A nanobody against bacterial D-threitol dehydrogenase

The starting design is a 124-residue nanobody that lays its CDR3 loop across helices and loops of D-threitol dehydrogenase, with CDR2 resting alongside.

Target sequence: MNGGAGMFDLSGRVAMITGGASGLGEAIAHGLAQQGAAVVLADRDADRLQKVSADLQQAGAQVSTVELDVTDRGGVDRAVTGVAEDQGCLDILVNSAGVVALDPVEQLPDEAWDRTLEINLSGTFAVCRAAGAQMKAQQHGRIINIASQAAHVALEHHAAYSASKSGLFGLTTSLARELGPYGVTANTISPTVVMTELGKKAWADPHGDAHKAEIPARRFAEPEEIAATAVFLASKEAAMVNGADLRVDGGFTIV

Starting nanobody: EVQLLESGGGEVQPGGSLRLSCAASGFTISEYIMSWYRQAPGKQREWVSYIFRSGDTDYAESVKGRFTISRDNAKNTLYLQMSSLRAEDTAVYYCAKGPPHFFDGLTQDDISVWGQGTLVTVKP

The two are predicted to dock like this:
Amino acid sequence: MNGGAGMFDLSGRVAMITGGASGLGEAIAHGLAQQGAAVVLADRDADRLQKVSADLQQAGAQVSTVELDVTDRGGVDRAVTGVAEDQGCLDILVNSAGVVALDPVEQLPDEAWDRTLEINLSGTFAVCRAAGAQMKAQQHGRIINIASQAAHVALEHHAAYSASKSGLFGLTTSLARELGPYGVTANTISPTVVMTELGKKAWADPHGDAHKAEIPARRFAEPEEIAATAVFLASKEAAMVNGADLRVDGGFTIV
Amino acid sequence: EVQLLESGGGEVQPGGSLRLSCAASGFTISEYIMSWYRQAPGKQREWVSYIFRSGDTDYAESVKGRFTISRDNAKNTLYLQMSSLRAEDTAVYYCAKGPPHFFDGLTQDDISVWGQGTLVTVKP
Repeated sequence: MNGGAGMFDLSGRVAMITGGASGLGEAIAHGLAQQGAAVVLADRDADRLQKVSADLQQAGAQVSTVELDVTDRGGVDRAVTGVAEDQGCLDILVNSAGVVALDPVEQLPDEAWDRTLEINLSGTFAVCRAAGAQMKAQQHGRIINIASQAAHVALEHHAAYSASKSGLFGLTTSLARELGPYGVTANTISPTVVMTELGKKAWADPHGDAHKAEIPARRFAEPEEIAATAVFLASKEAAMVNGADLRVDGGFTIV
Repeated sequence: EVQLLESGGGEVQPGGSLRLSCAASGFTISEYIMSWYRQAPGKQREWVSYIFRSGDTDYAESVKGRFTISRDNAKNTLYLQMSSLRAEDTAVYYCAKGPPHFFDGLTQDDISVWGQGTLVTVKP
């Protein structure tokens, strides 16, 4: 049985995922591949790329990898062009690469601030610029930028992270405005804490329990719940969703 | 003002043991994910171990069963107990201050403060 004729079918589509070797990026890659997309994992960690790629191949996915540091502007251009040449197109871009440096605002080192913005915001811009040019020429595309609940509300010690993730809203609405006439949509997803394996350990304390208590849903998000949202935004059914931010936070940011 | 000062490095025979210490000042180590990294000559810096706020720990596969991360909150000091040392453990070891928690993944790019490093040499 091939359910590809149903909703959210991505058969024949090519997706590139930055941060694709990380827990959330990996989950998104699985979700897109499960709906029939060929996925290209982009990450700076070559060893983890090989492991994630092997897992996807074993699950029956069409997968390839590219080693990519999003702060390397020439490397970004070559990687995006390479995907389009090798695959024939680039239909879906998910920007999931990111870092977090959390310190009291008066103790946050300049280097940590600069690096956070360079990776989370400037790197995302560089990938969006290259992919946007390709998608404009194709007259089709889906850009999905992973933001955060910290882009909407102040979380203690999140100054650089929050600034970098809030900046994605301006970038994404500009992309939506300018590329919309060419059949391209650009949206953000703003998750709460996502329970990857490492996230489970990082939040297994009374602080994590207190944070869950502040969320109406009383729990953190599962990686698959973010992946499902990305699948929707990547689909033909989402063609009129453009310049939007989809909060996947259990209601945390409305209270 | 925020500082990490490593000590305890030195030369050791294969199979030997060392304990590294990292004295922290300007912040409370129990409020952060603390970690050890190492950099062998000619290699990129690599992660060794985390200790989370809860006290849970995690280790690189190459050191599991041989290294133990711990902390003494009263002394604001992080430790790495290394045993069954091998030639490939030769590296400069760095104490690192990470975030209190994170949303997705944790890499050396998430480290806000690094120590100066302490050299561990395992003789051939």

Residues are numbered sequentially along each chain, without an antibody numbering scheme. CDR3 meets both nonpolar target residues, such as L102, L198 and W203, and charged ones, such as R44, D103 and R115, while CDR2 sits by the target's K201 to H207. Every structure and binding effect here is computed by a predictive model rather than measured. Each round is compared with the current lead, initially this design.

1. What does D to K at position 110 do, where the aspartate lies against target V99 and V100 and hydrogen-bonds to the V100 backbone? Predicted affinity is lower. The variant cannot be placed reliably, perhaps because lysine cannot accept a hydrogen bond as aspartate does.

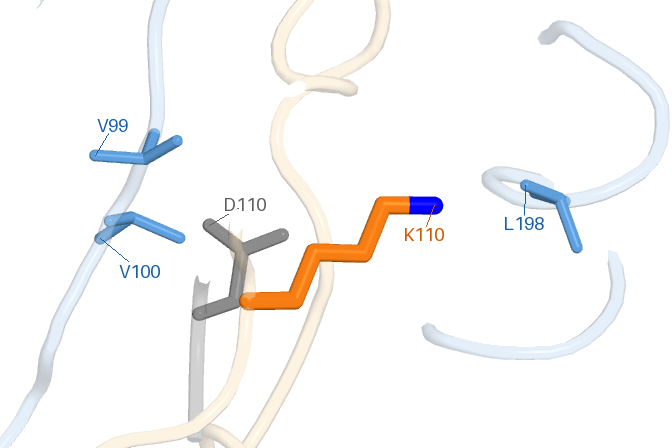
D to K at position 110, with the old side chain gray, the new one orange, and target V99, V100 and L198 blue. These views use one predicted model apiece and draw its polar contacts as dashes; the text goes by what most predictions agree on, which may be fewer bonds.

2. How does S to V at position 112 fare, given the serine's hydrogen bond to target D103? The prediction is about the same, so the current lead stays. Valine finds no lasting partner and the nanobody shifts. New contacts, including binder Y50 against target L198, may offset those lost.

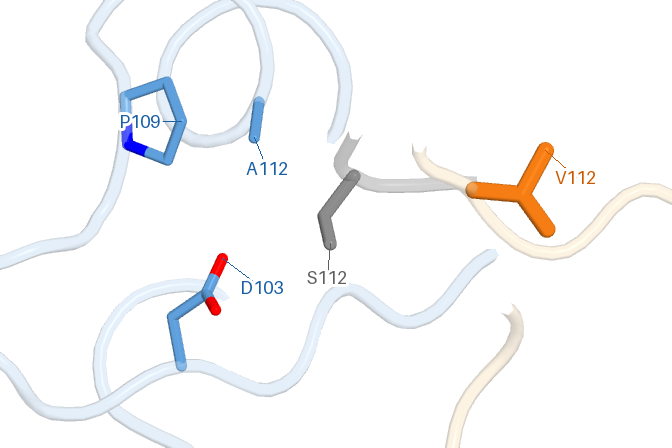
S to V at position 112, near target D103, P109 and A112.

3. What follows from F to V at position 103, whose ring nestles among target H158, Y161 and V193? Predicted affinity hardly moves, and the replacement is not kept. Of those partners valine reaches only Y161, suggesting that the ring's other contacts add little by themselves.

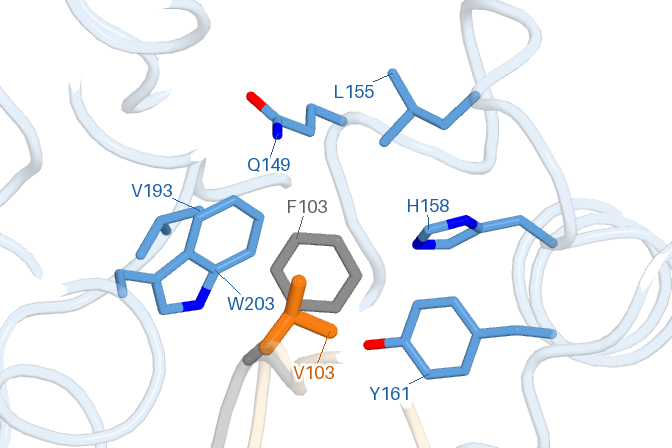
F to V at position 103, among target H158, Y161, V193 and W203.

4. Binder H101 rests against target L102 and W203, so what comes of H to L at position 101? The calculation has no real preference, and histidine stays. Leucine touches the same residues and probably supplies comparable packing.

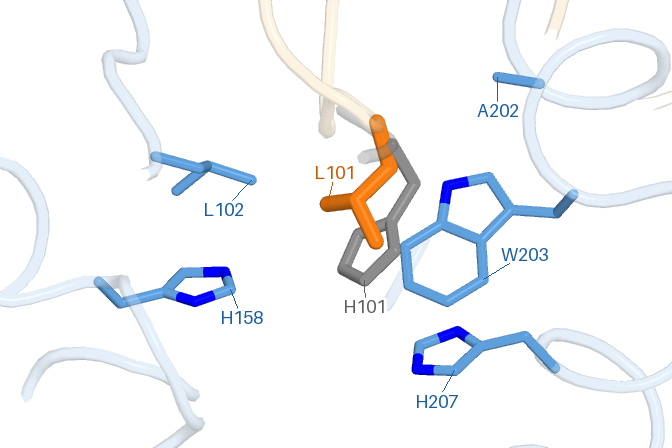
H to L at position 101, beside target L102, W203 and H207.

5. What happens with D to S at position 109, where aspartate forms salt bridges with target R44 and R115 and contacts V99 and I119? The calculation disfavors it. No dependable binding arrangement emerges, plausibly because a short, neutral serine cannot balance the arginines' positive charge.

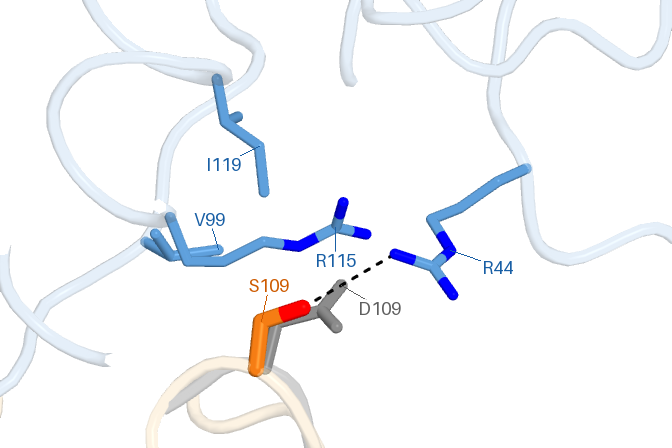
D to S at position 109, with target R44, V99, R115 and I119.

6. How does the design respond to R to Q at position 53, where arginine pairs with target D205 and leans on H207? Predicted affinity is roughly level, leaving the current lead in place. Glutamine only grazes target A202 and D205, but binder Y50 now meets target L198 and binder H101 meets target H207, which may compensate.

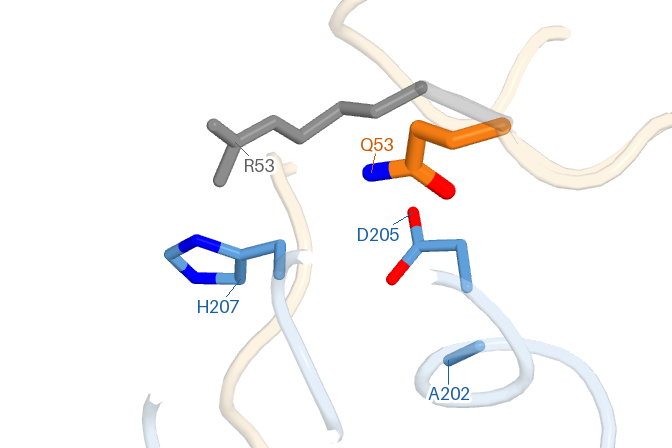
R to Q at position 53, near target A202, D205 and H207.

7. What about H to K at position 101, again replacing the ring beside target L102 and W203? This time predicted affinity is lower, and the binder's placement is uncertain. Since leucine is tolerated, the likely problem is a full positive charge against nonpolar neighbors.

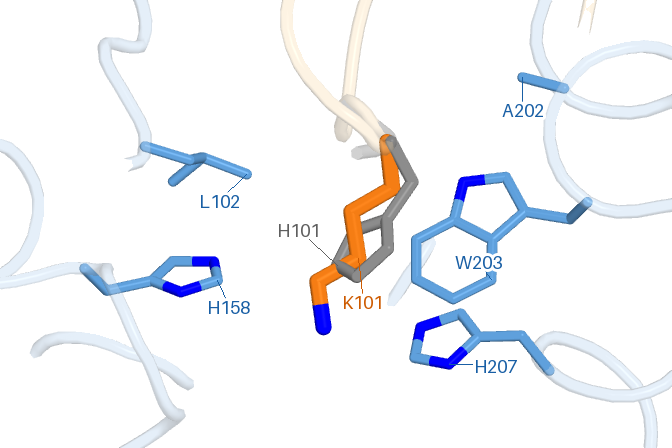
H to K at position 101, beside target L102, W203 and H207.

8. In CDR1, what is the effect of G to R at position 26, where glycine just brushes target Q107? The calculation is essentially indifferent, and glycine is retained. Arginine makes no consistent contact with the target, so it presumably faces solvent.

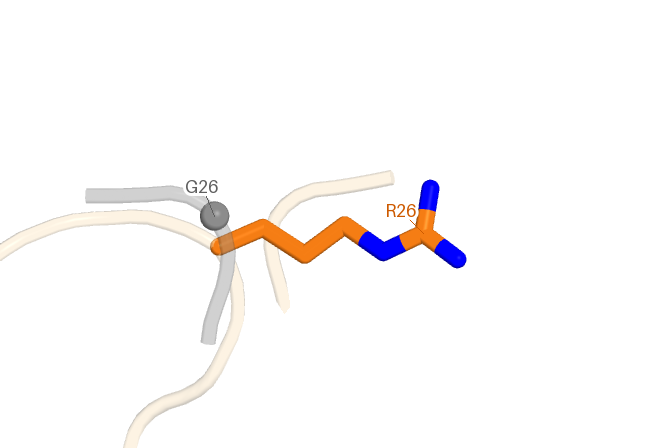
G to R at position 26, with no target residue near enough to draw.

9. What does D to Y at position 58 bring, given the aspartate's salt bridge to target K201? Predicted affinity is much lower, with no trustworthy placement of the binder. Losing the charge pair could be responsible, as could the bulk of the ring.

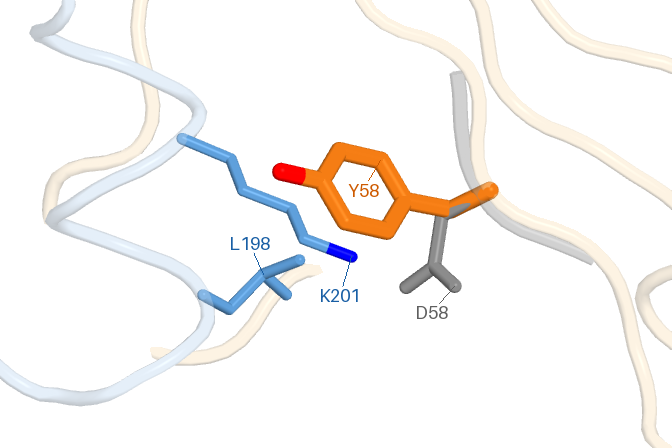
D to Y at position 58, overlaid on the current lead's pose, with target L198 and K201.

10. How does F to V at position 52 turn out, where the ring covers target K201 and A202? It is disfavored by the calculation. The new contacts are uncertain, but valine is probably too short to cover this stretch of helix.

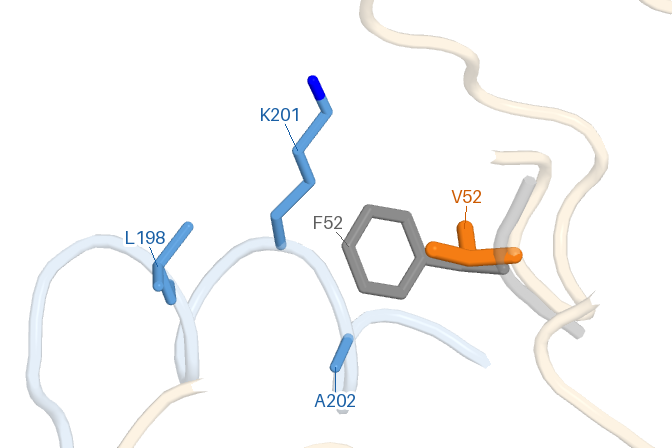
F to V at position 52, by target L198, K201 and A202.

11. What results from F to W at position 102, where phenylalanine contacts target L198, G199 and A202 and makes a backbone hydrogen bond to W203? Predicted affinity drops. The model settles on no clear arrangement, and the larger ring may simply not fit against the helix.

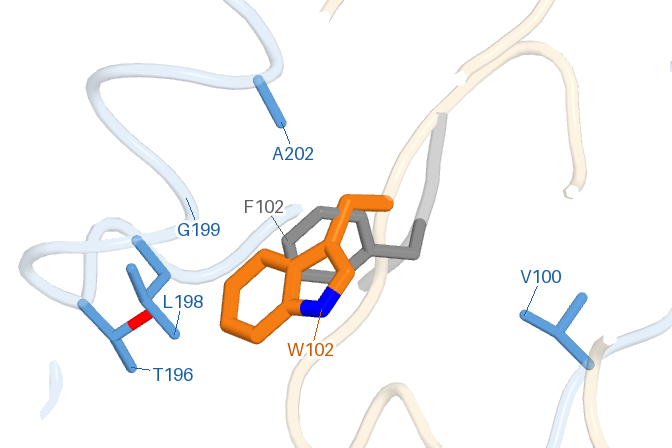
F to W at position 102, near target L198, G199 and A202.

12. What does F to Y at position 103 do to the ring's fit among target H158, Y161 and V193? Predicted affinity is higher, and this variant becomes the current lead. Tyrosine keeps those partners, adds target V100 and W203, and hydrogen-bonds to H158, although some contacts farther along CDR3 lapse. Since valine and phenylalanine perform alike, the hydroxyl is the likely source of the gain.

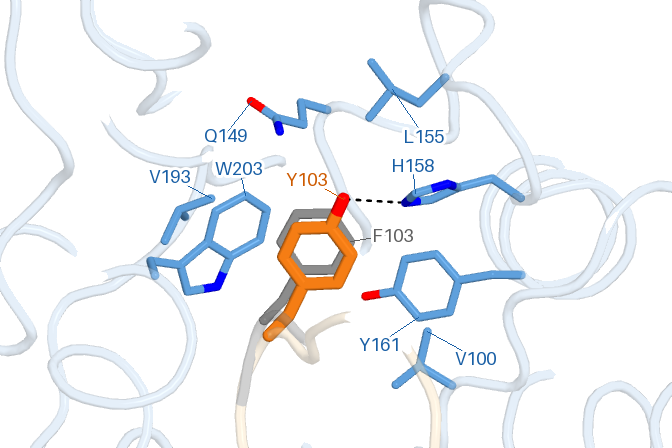
F to Y at position 103, among target V100, H158, Y161, V193 and W203.

13. With binder Y103 in place, what comes of F to P at position 102, where phenylalanine touches target L198 and A202 and bonds through its backbone to W203? The calculation strongly favors it, making this the current lead. Proline preserves these contacts, while binder V2 and G26 engage target Q107 and binder L106 reaches target L198. Its compact, rigid ring may hold the loop in a suitable shape, consistent with bulky tryptophan's poorer showing.

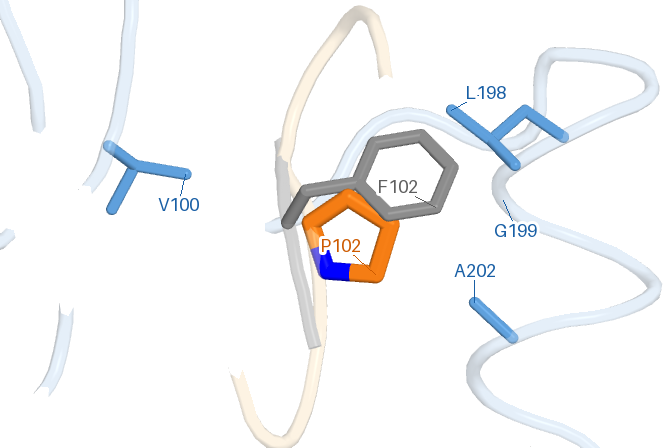
F to P at position 102, near target V100, L198 and A202.

14. How does H to V at position 101 fare, now that histidine lies against target W203 and H207? Predicted affinity is far lower, so histidine stays. Valine retains only target W203, binder P102 loses its backbone hydrogen bond to that residue, and the contacts with target Q107 vanish. Binder Y103 gains contacts with target S96 to G98, suggesting a displaced loop. Unlike leucine, valine branches next to the backbone and may distort it, though leucine's result comes from a different lead.

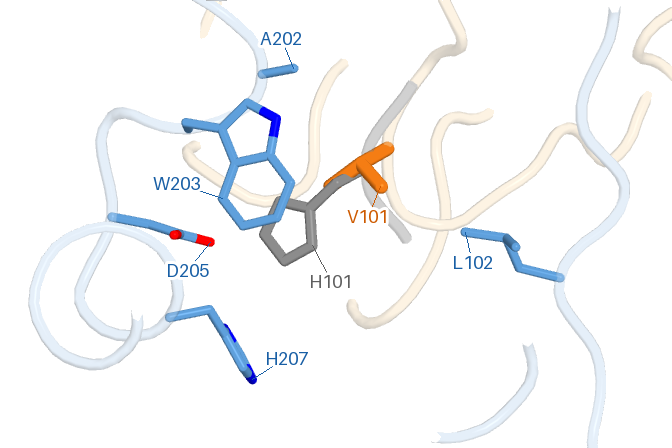
H to V at position 101, beside target L102, W203 and H207.

The best design overall carries F to Y at position 103 and F to P at position 102. Its predicted affinity is much higher than the starting design's, and its interface is modelled with confidence.

Final nanobody: EVQLLESGGGEVQPGGSLRLSCAASGFTISEYIMSWYRQAPGKQREWVSYIFRSGDTDYAESVKGRFTISRDNAKNTLYLQMSSLRAEDTAVYYCAKGPPHPYDGLTQDDISVWGQGTLVTVKP

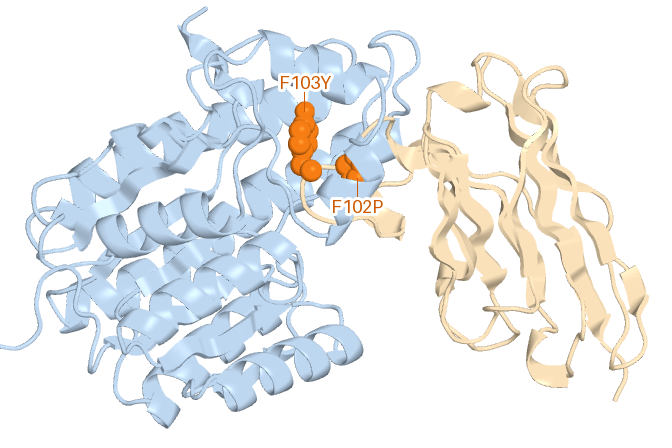
The final complex, with the target pale blue, the binder pale orange and side chains that differ from the start as orange spheres.

Against this target, the predictions favor a CDR3 with histidine at position 101 beside target W203, compact proline at 102 against target L198 and A202, and tyrosine at 103 bonding to target H158. They also favor phenylalanine at binder position 52 and aspartates at 58, 109 and 110, the aspartates facing the target's K201, arginines and V100 backbone respectively. Binder positions 26, 53 and 112 tolerate the replacements tried. The calculations argue against giving up those aspartates, shrinking position 52, enlarging 102, or putting lysine or valine at 101.